Designing a nanobody against an ATPase delta/epsilon subunit

How can a binder cover a row of hydrophobic side chains on beta strands while also satisfying the backbone groups and charges around them? That is the problem posed by this site on the H+-transporting two-sector ATPase delta/epsilon subunit from the Microgenomates group. All structures and binding effects here are predicted, not measured.

Target: MANLISVVVRDRKGVVWEGQATAVTGRNVVGTFDVLPEHSNFISIISKKLIVKTADKKNREFNVESGIMQVRENKVMIYLGVK

Starting nanobody: QVQLQESGGGVVGPGGSLRLACAFSGRTIRVITSAWFRQTPGEERDFVAAILWSSGFTSYGDFVEGRFTITRDNAKNTVNLQMNFLKPEDTADYYCAAGIRARGEKADVYWGQGTQVTVSS

Predicted structure:
């Protein structure tokens, strides 16, 4: 079984999208970064674009004015609707 | 061991103010990002505010509407949330969270125990 990341994208109203991914690409004040399976835990403020490479080999893109990414074990929580 | 301790919660009337504080303790630590979340019973935690420790860059949930201000104090290893113009819908348990690297350990995410804010007349 391939290593996958459980991704939840939500805003104040609830879950916008959730699914499994092989990678998540975010952008913070330092630049673009990738989250892969077995990554370190962290919290980051993200902006501009969030890219989720889903298990079915499609890229899903979310426009992010400002957001919060929380990475814990193999779960990535994205909070949209952030200023 | 890294520990986060919230304080400053309480009961206020609508339009009132409270200042929450979160103290980081333990051996030598480096805070990377700190945040406040809130939670009402039976619901998932919701994002309130975050601050990047190195630059002071901040972000807020859209419901904040300019009423709250997150700040950090490097000397005291604390993060604070100034809450003004409080509304009944701000009633919740408020939790401090942080991405922290402790000496000799990998970076991790730590949570406090929470402090209750109640807004009622």
């Amino acid at each position: 079984m391939a290593n996958l990341i459980s991704v939840v994208v939500r805003d104040r109203k609830g879950v916008v999208w959730e699914g499994q991914a092989t990678a998540v690409t975010g952008r913070n004040v330092v630049g673009t970064f990738d989250v892969l399976p077995e990554h370190s835990n962290f919290i980051s403020i993200i902006s501009k674009k969030l890219i989720v490479k889903t298990a079915d080999k499609k890229n899903r893109e979310f426009n992010v004015e400002s957001g919060i990414m929380q990475v814990r074990e193999n779960k990535v929580m994205i909070y949209l609707g952030v200023k | 061991q890294v520990q986060l301790q919230e304080s400053g919660g309480g009961v206020v009337g609508p339009g009132g103010s409270l200042r929450l504080a979160c103290a980081f303790s333990g051996r030598t630590i480096r805070v990377i990002t700190s945040a406040w979340f809130r939670q009402t019973p039976g619901e998932e935690r919701d994002f309130v505010a975050a601050i990047l420790w190195s630059s002071g860059f901040t972000s807020y949930g859209d419901f904040v509407e300019g009423r709250f201000t997150i700040t950090r104090d490097n000397a005291k290893n604390t993060v604070n949330l100034q809450m003004n113009f409080l509304k009944p819908e701000d009633t919740a348990d408020y939790y401090c969270a942080a991405g922290i690297r402790a000496r000799g350990e990998k970076a991790d995410v730590y949570w406090g125990q929470g402090t209750q804010v109640t807004v009622s007349s």

Numbering is sequential along each chain, not by an antibody scheme. Residues belong to the binder unless identified as the target's.

1. What does p.Ala50Thr do in CDR2? Prediction: It scores below the starting design, which remains the running best. Ala50 rests against target Ile45, whereas the variant cannot be placed reliably. A branched, polar side chain may fit poorly there.

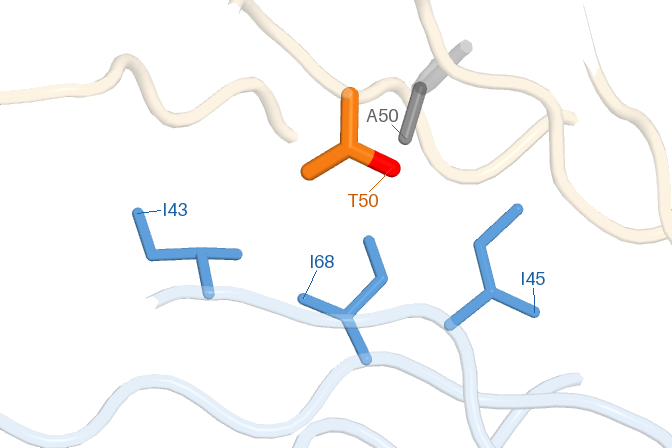
Substitution p.Ala50Thr, with the old side chain gray, the new one orange, and target Ile43, Ile45 and Ile68 blue. Throughout, dashed lines are the polar contacts of just the one model drawn; the text goes by what most predictions agree on, which may be fewer bonds.

2. How does p.Val31Ile fare in CDR1? Prediction: It ranks about level and is not kept. Val31 has no steady target contact, and the variant's placement is uncertain, so the contacts explain little.

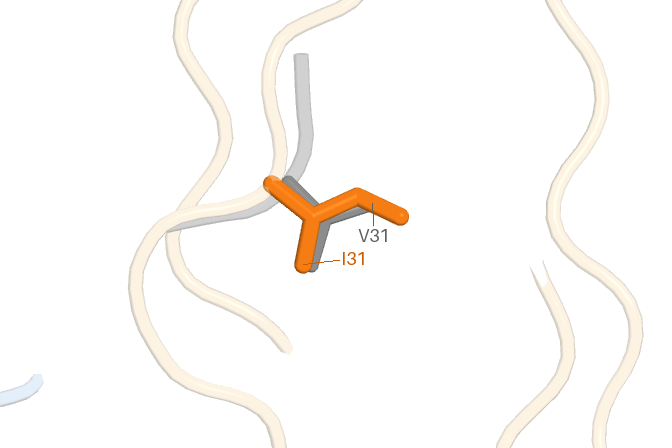
Substitution p.Val31Ile, with no target residue close enough to draw.

3. What follows from p.Val109Ile in CDR3? Prediction: It comes out ahead and becomes the running best. Both side chains lie against target Asn41, Phe42 and Ile43. Isoleucine keeps valine's branch at the beta carbon, and its extra carbon may fill the space more fully.

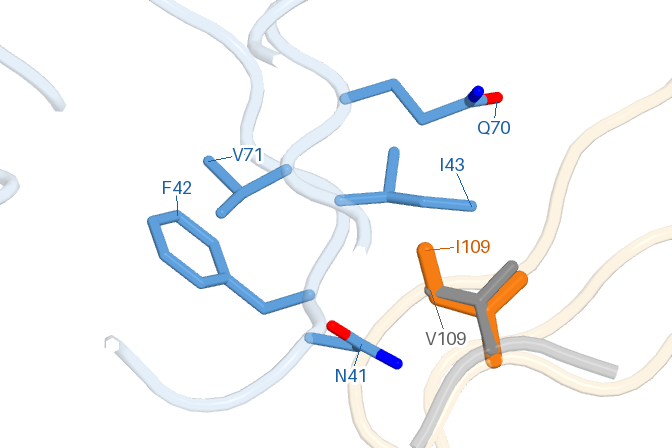
Substitution p.Val109Ile beside target Asn41, Phe42 and Ile43.

4. What does p.Gly99Asp bring to CDR3? Prediction: The ranking is about the same, and glycine stays. Gly99 only grazes target Ile43, while aspartate hydrogen-bonds to that residue's backbone and meets target Phe42. The cost of partly burying a charge may cancel these gains.

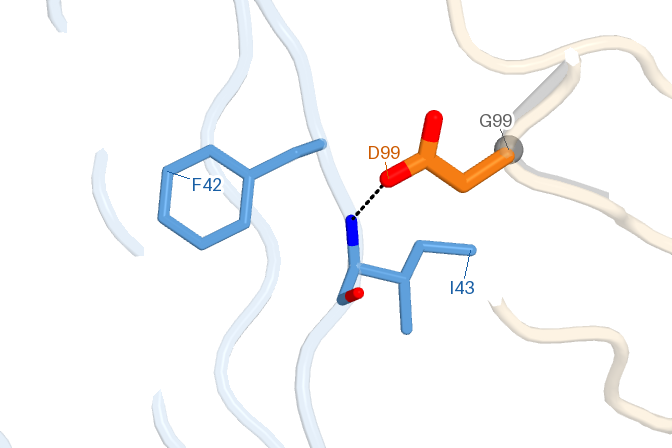
Substitution p.Gly99Asp beside target Phe42 and Ile43.

5. Does p.Thr58Ile matter in CDR2? Prediction: It scores level with the running best and is set aside. Either residue merely brushes target Lys83, so the added hydrophobic surface probably has little to cover.

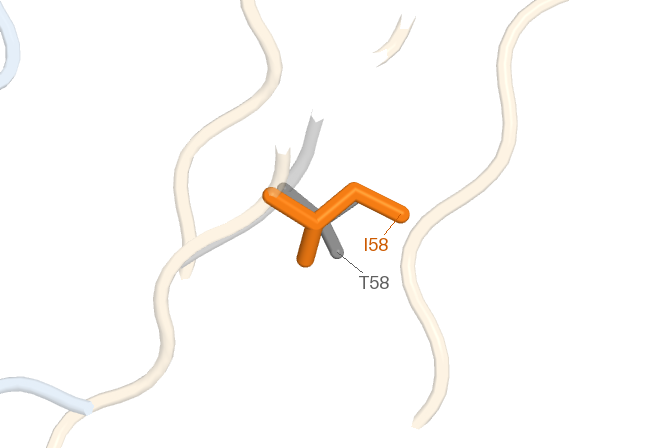
Substitution p.Thr58Ile, with no target residue near enough to show.

6. How do p.Thr33Ala in CDR1 and p.Asp108Gln and p.Ile109Tyr in CDR3 act together? Prediction: They rank far lower and are dropped. In the running best, Thr33 hydrogen-bonds to the backbone of target Ile43, Asp108 to target Asn41, and Ile109 touches both partners. The variant has no dependable pose, and no single substitution can be blamed.

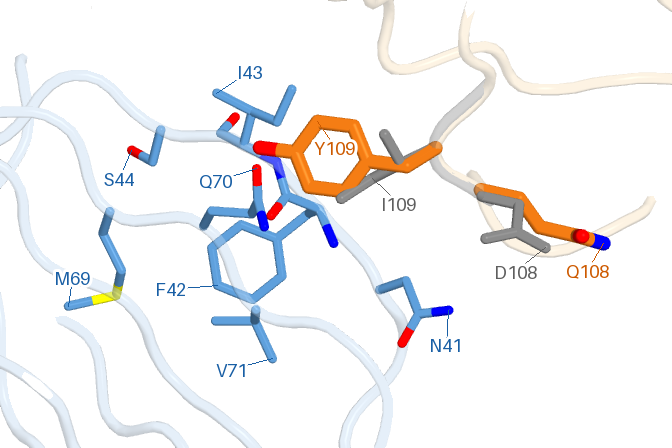
Substitutions p.Ile109Tyr and p.Asp108Gln laid onto the earlier pose, near target Asn41, Phe42 and Ile43.

7. What about p.Ile109Trp alone? Prediction: It is predicted to weaken binding, so isoleucine stays. The fit against target Asn41, Phe42 and Ile43 gives way to an uncertain placement, perhaps because the indole ring is too large.

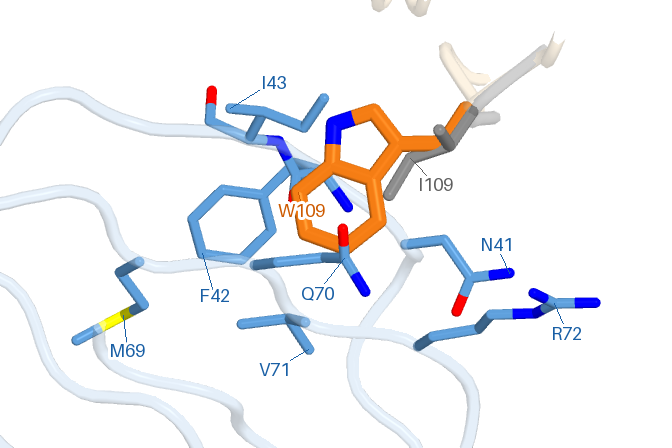
Substitution p.Ile109Trp laid onto the earlier pose, near target Asn41, Phe42 and Ile43.

8. What happens with p.Thr33Val? Prediction: It scores far below the running best and is discarded. Threonine both leans on target Ile43 and hydrogen-bonds to its backbone. Valine has a similar shape but yields no reliable complex, suggesting that the hydroxyl matters.

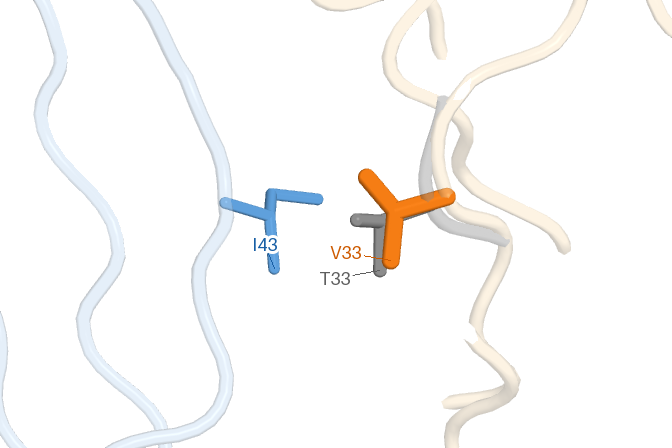
Substitution p.Thr33Val laid onto the earlier pose, beside target Ile43.

9. How does p.Gly99Ile compare? Prediction: It comes out far behind, and glycine remains. Glycine scarcely reaches target Ile43, and with isoleucine no clear binding arrangement emerges. Since aspartate is tolerated, the trouble may be branching close to the loop's backbone.

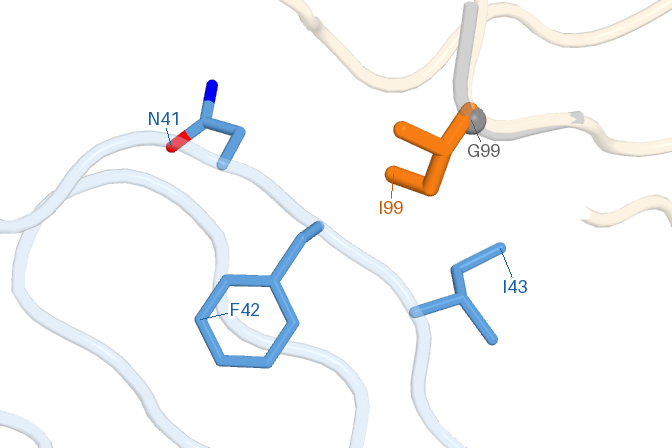
Substitution p.Gly99Ile laid onto the earlier pose, near target Asn41, Phe42 and Ile43.

10. What does p.Thr33Ser do? Prediction: It ranks lower, so threonine stays. Serine could in principle keep the hydrogen bond to target Ile43, yet its pose is uncertain. Together with round 8, this suggests that threonine's methyl and hydroxyl both contribute.

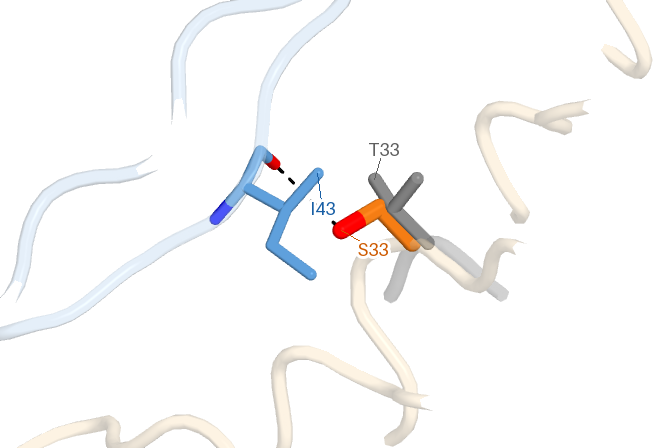
Substitution p.Thr33Ser beside target Ile43.

11. Does p.Leu52Ile in CDR2 change the ranking? Prediction: It makes little difference and is not kept. Leucine touches target Val29, and isoleucine also reaches target Ile45, while framework Glu44 gains a salt bridge to target Arg10. These extra contacts bring no evident advantage.

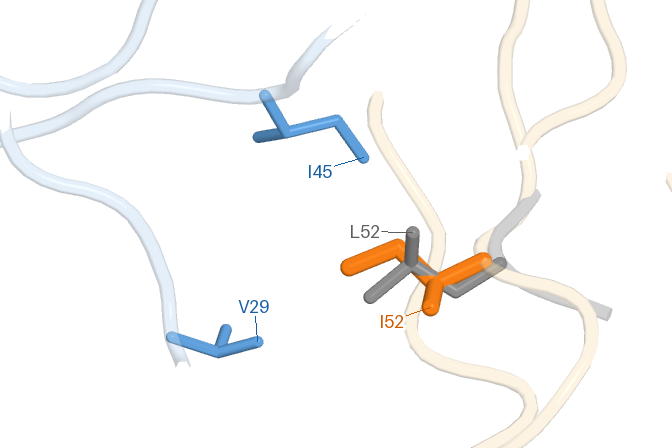
Substitution p.Leu52Ile beside target Val29 and Ile45.

12. What comes of p.Phe57Met in CDR2? Prediction: The variant is predicted to bind much more tightly and becomes the running best. Both residues cover target Val29 and Ile45, but flexible methionine may let its neighbours settle differently. Ser59 gains a hydrogen bond to the backbone of target Gly67, and Tyr60 moves its backbone pairing from target Lys83 to target Val82. Asp62 now presses against target Arg12 but loses its backbone bond to target Gly81, and Phe47 leaves target Val82.

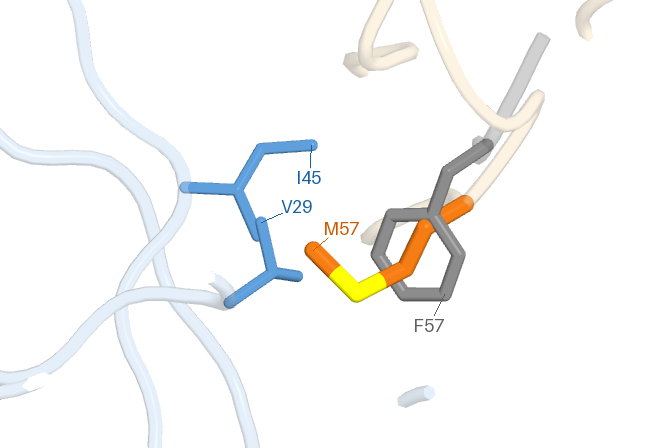
Substitution p.Phe57Met beside target Val29 and Ile45.

13. How does p.Ala98Asp fare in CDR3? Prediction: It ranks far lower and is dropped. Alanine makes only glancing contact with target Ile43, and the variant cannot be positioned with confidence. A larger, charged group may be hard to accommodate at the base of the loop.

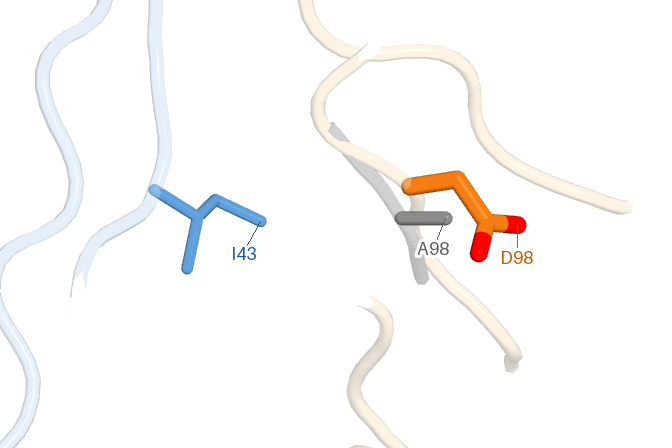
Substitution p.Ala98Asp beside target Ile43.

14. What is the effect of p.Ile109Leu? Prediction: It is predicted to weaken binding greatly, so isoleucine stays. Leucine keeps target Asn41 and Ile43 but loses target Phe42. The hydrogen bonds from Thr33 and Ser59 also disappear, although Phe37, Arg45 and Phe47 gain contacts. Moving the branch outward may shift the whole interface.

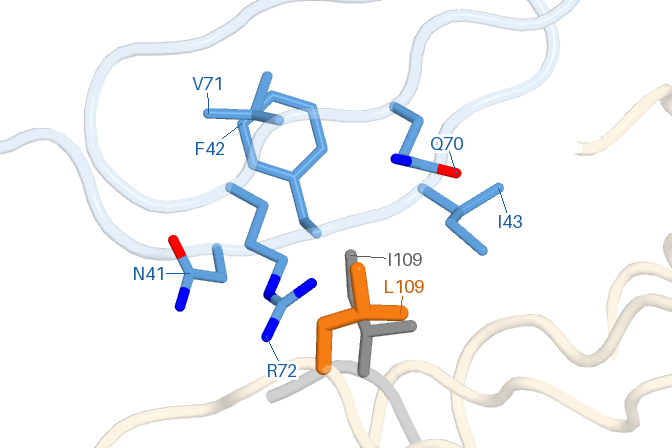
Substitution p.Ile109Leu beside target Asn41, Phe42 and Ile43.

15. What does p.Ser59Tyr do in CDR2? Prediction: It comes out behind and is not kept. Serine's hydrogen bonds to target Ser66 and Gly67 are traded for packing against target Ile45 and Val82. Among other shifts, Thr33 loses its hydrogen bond and Ala50 loses target Ile45. The ring apparently cannot repay what it displaces.

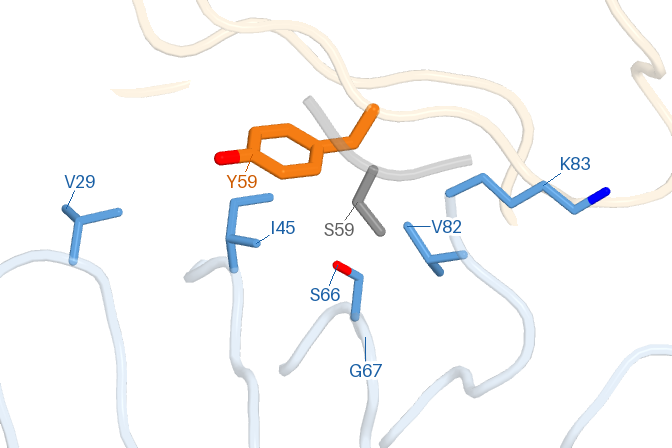
Substitution p.Ser59Tyr near target Ile45, Ser66, Gly67 and Val82.

16. How does p.Leu52Asp compare? Prediction: It scores above the running best and replaces it. Leucine rests on target Val29, whereas aspartate only skims target Val29 and Ile45, and Asp62 loses its packing against target Arg12. The contacts do not explain the gain.

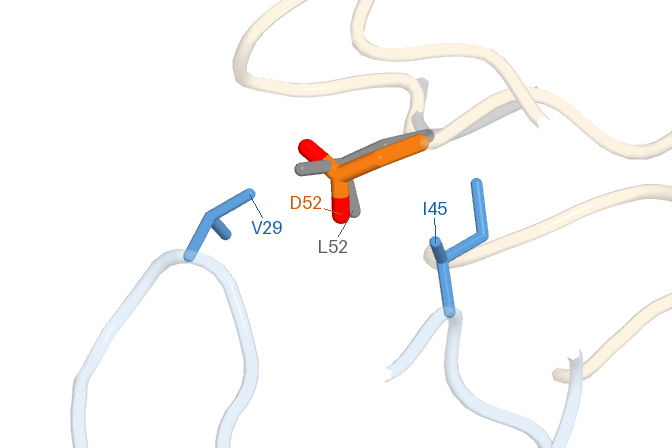
Substitution p.Leu52Asp beside target Val29 and Ile45.

17. What follows from p.Asp52His? Prediction: The variant is predicted to bind more weakly, so aspartate stays. Histidine restores closer contact with target Val29. Leucine and isoleucine make that contact too, so packing there seems not to decide the outcome.

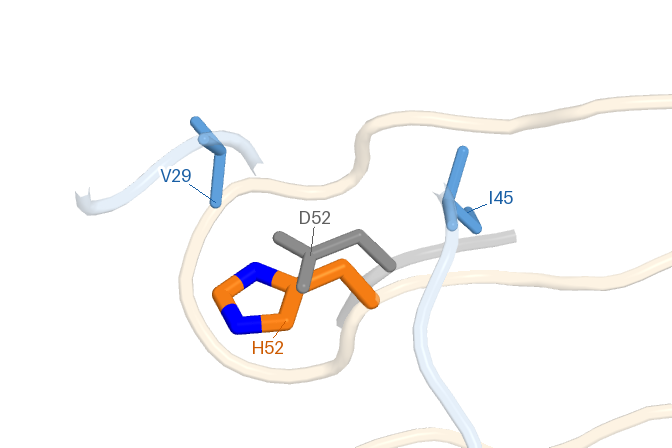
Substitution p.Asp52His beside target Val29 and Ile45.

18. How do p.Ala50Leu, p.Thr58Gln and p.Ile109Trp fare together? Prediction: They score far below the running best and are discarded. Beforehand, Ala50 sits against target Ile45, Ile109 against target Asn41, Phe42 and Ile43, and Thr58 is peripheral. Afterwards no pose is dependable. Crowding is plausible given rounds 1 and 7, but the individual effects cannot be separated.

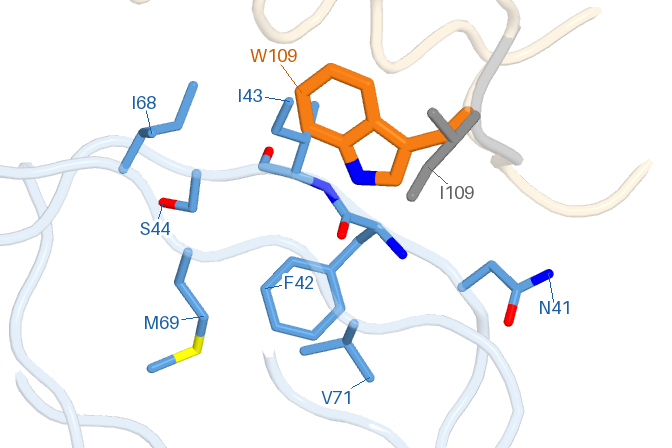
Substitution p.Ile109Trp laid onto the earlier pose, near target Asn41, Phe42 and Ile43.

19. What do p.Thr58Lys, p.Gly99Trp and p.Ile109Val do together? Prediction: They rank higher and are all carried forward. Trp99 lies against target Phe42 and Ile43, where glycine offers almost nothing. Lys58 remains peripheral, Val109 keeps isoleucine's partners, and Asp62 regains its packing against target Arg12. The new aromatic contact may help, but no variant isolates it.

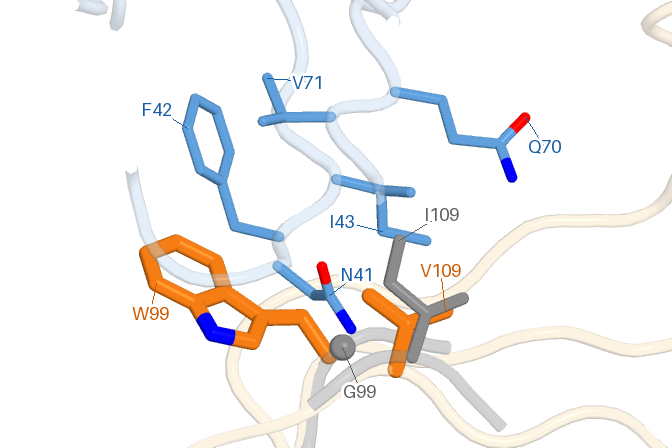
Substitutions p.Ile109Val and p.Gly99Trp near target Asn41, Phe42 and Ile43.

The best design overall comes from round 19 and carries p.Leu52Asp, p.Phe57Met, p.Thr58Lys and p.Gly99Trp, with position 109 back at valine. It ranks far above the start, and its interface is modelled with confidence.

Final nanobody: QVQLQESGGGVVGPGGSLRLACAFSGRTIRVITSAWFRQTPGEERDFVAAIDWSSGMKSYGDFVEGRFTITRDNAKNTVNLQMNFLKPEDTADYYCAAWIRARGEKADVYWGQGTQVTVSS

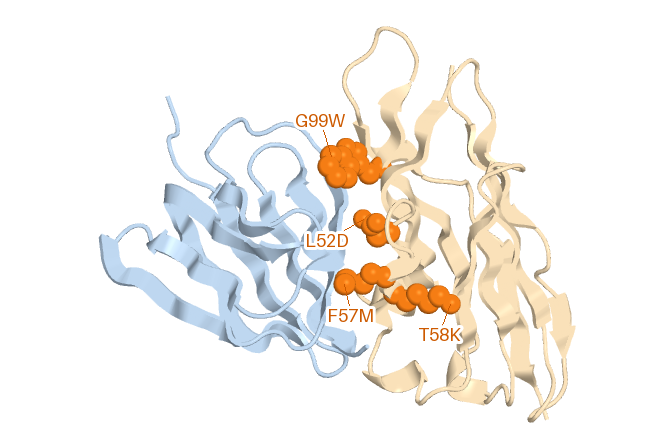
The final complex, with the target pale blue, the binder pale orange, and side chains that differ from the start as orange spheres.

What does this target want from a binder? The predictions favor closely fitted hydrophobic contacts flanked by hydrogen bonds. Around target Phe42 and Ile43, they favor Thr33 and a beta-branched residue at 109, where isoleucine beats valine in the only direct comparison. Trp99 fits here too, though it is tested only in combination. Around target Val29 and Ile45, they favor small Ala50, flexible Met57 and, for unclear reasons, Asp52, with Ser59 bonding to target Ser66 and Gly67.

The framework also carries part of the modelled interface, though these positions are never varied. Phe37 and Phe47 cover target Ile68 and Tyr79, Tyr60 pairs with the backbone of target Val82, and Asp46 and Asp62 form salt bridges with target Arg10 and Arg12, respectively.

The predictions disfavor replacing Thr33, enlarging Ala50, and placing tyrosine at 59, aspartate at 98, isoleucine at 99, or leucine or tryptophan at 109. Added contacts alone are a poor guide to predicted binding, especially when they come at the expense of the hydrogen bonds from Thr33 and Ser59.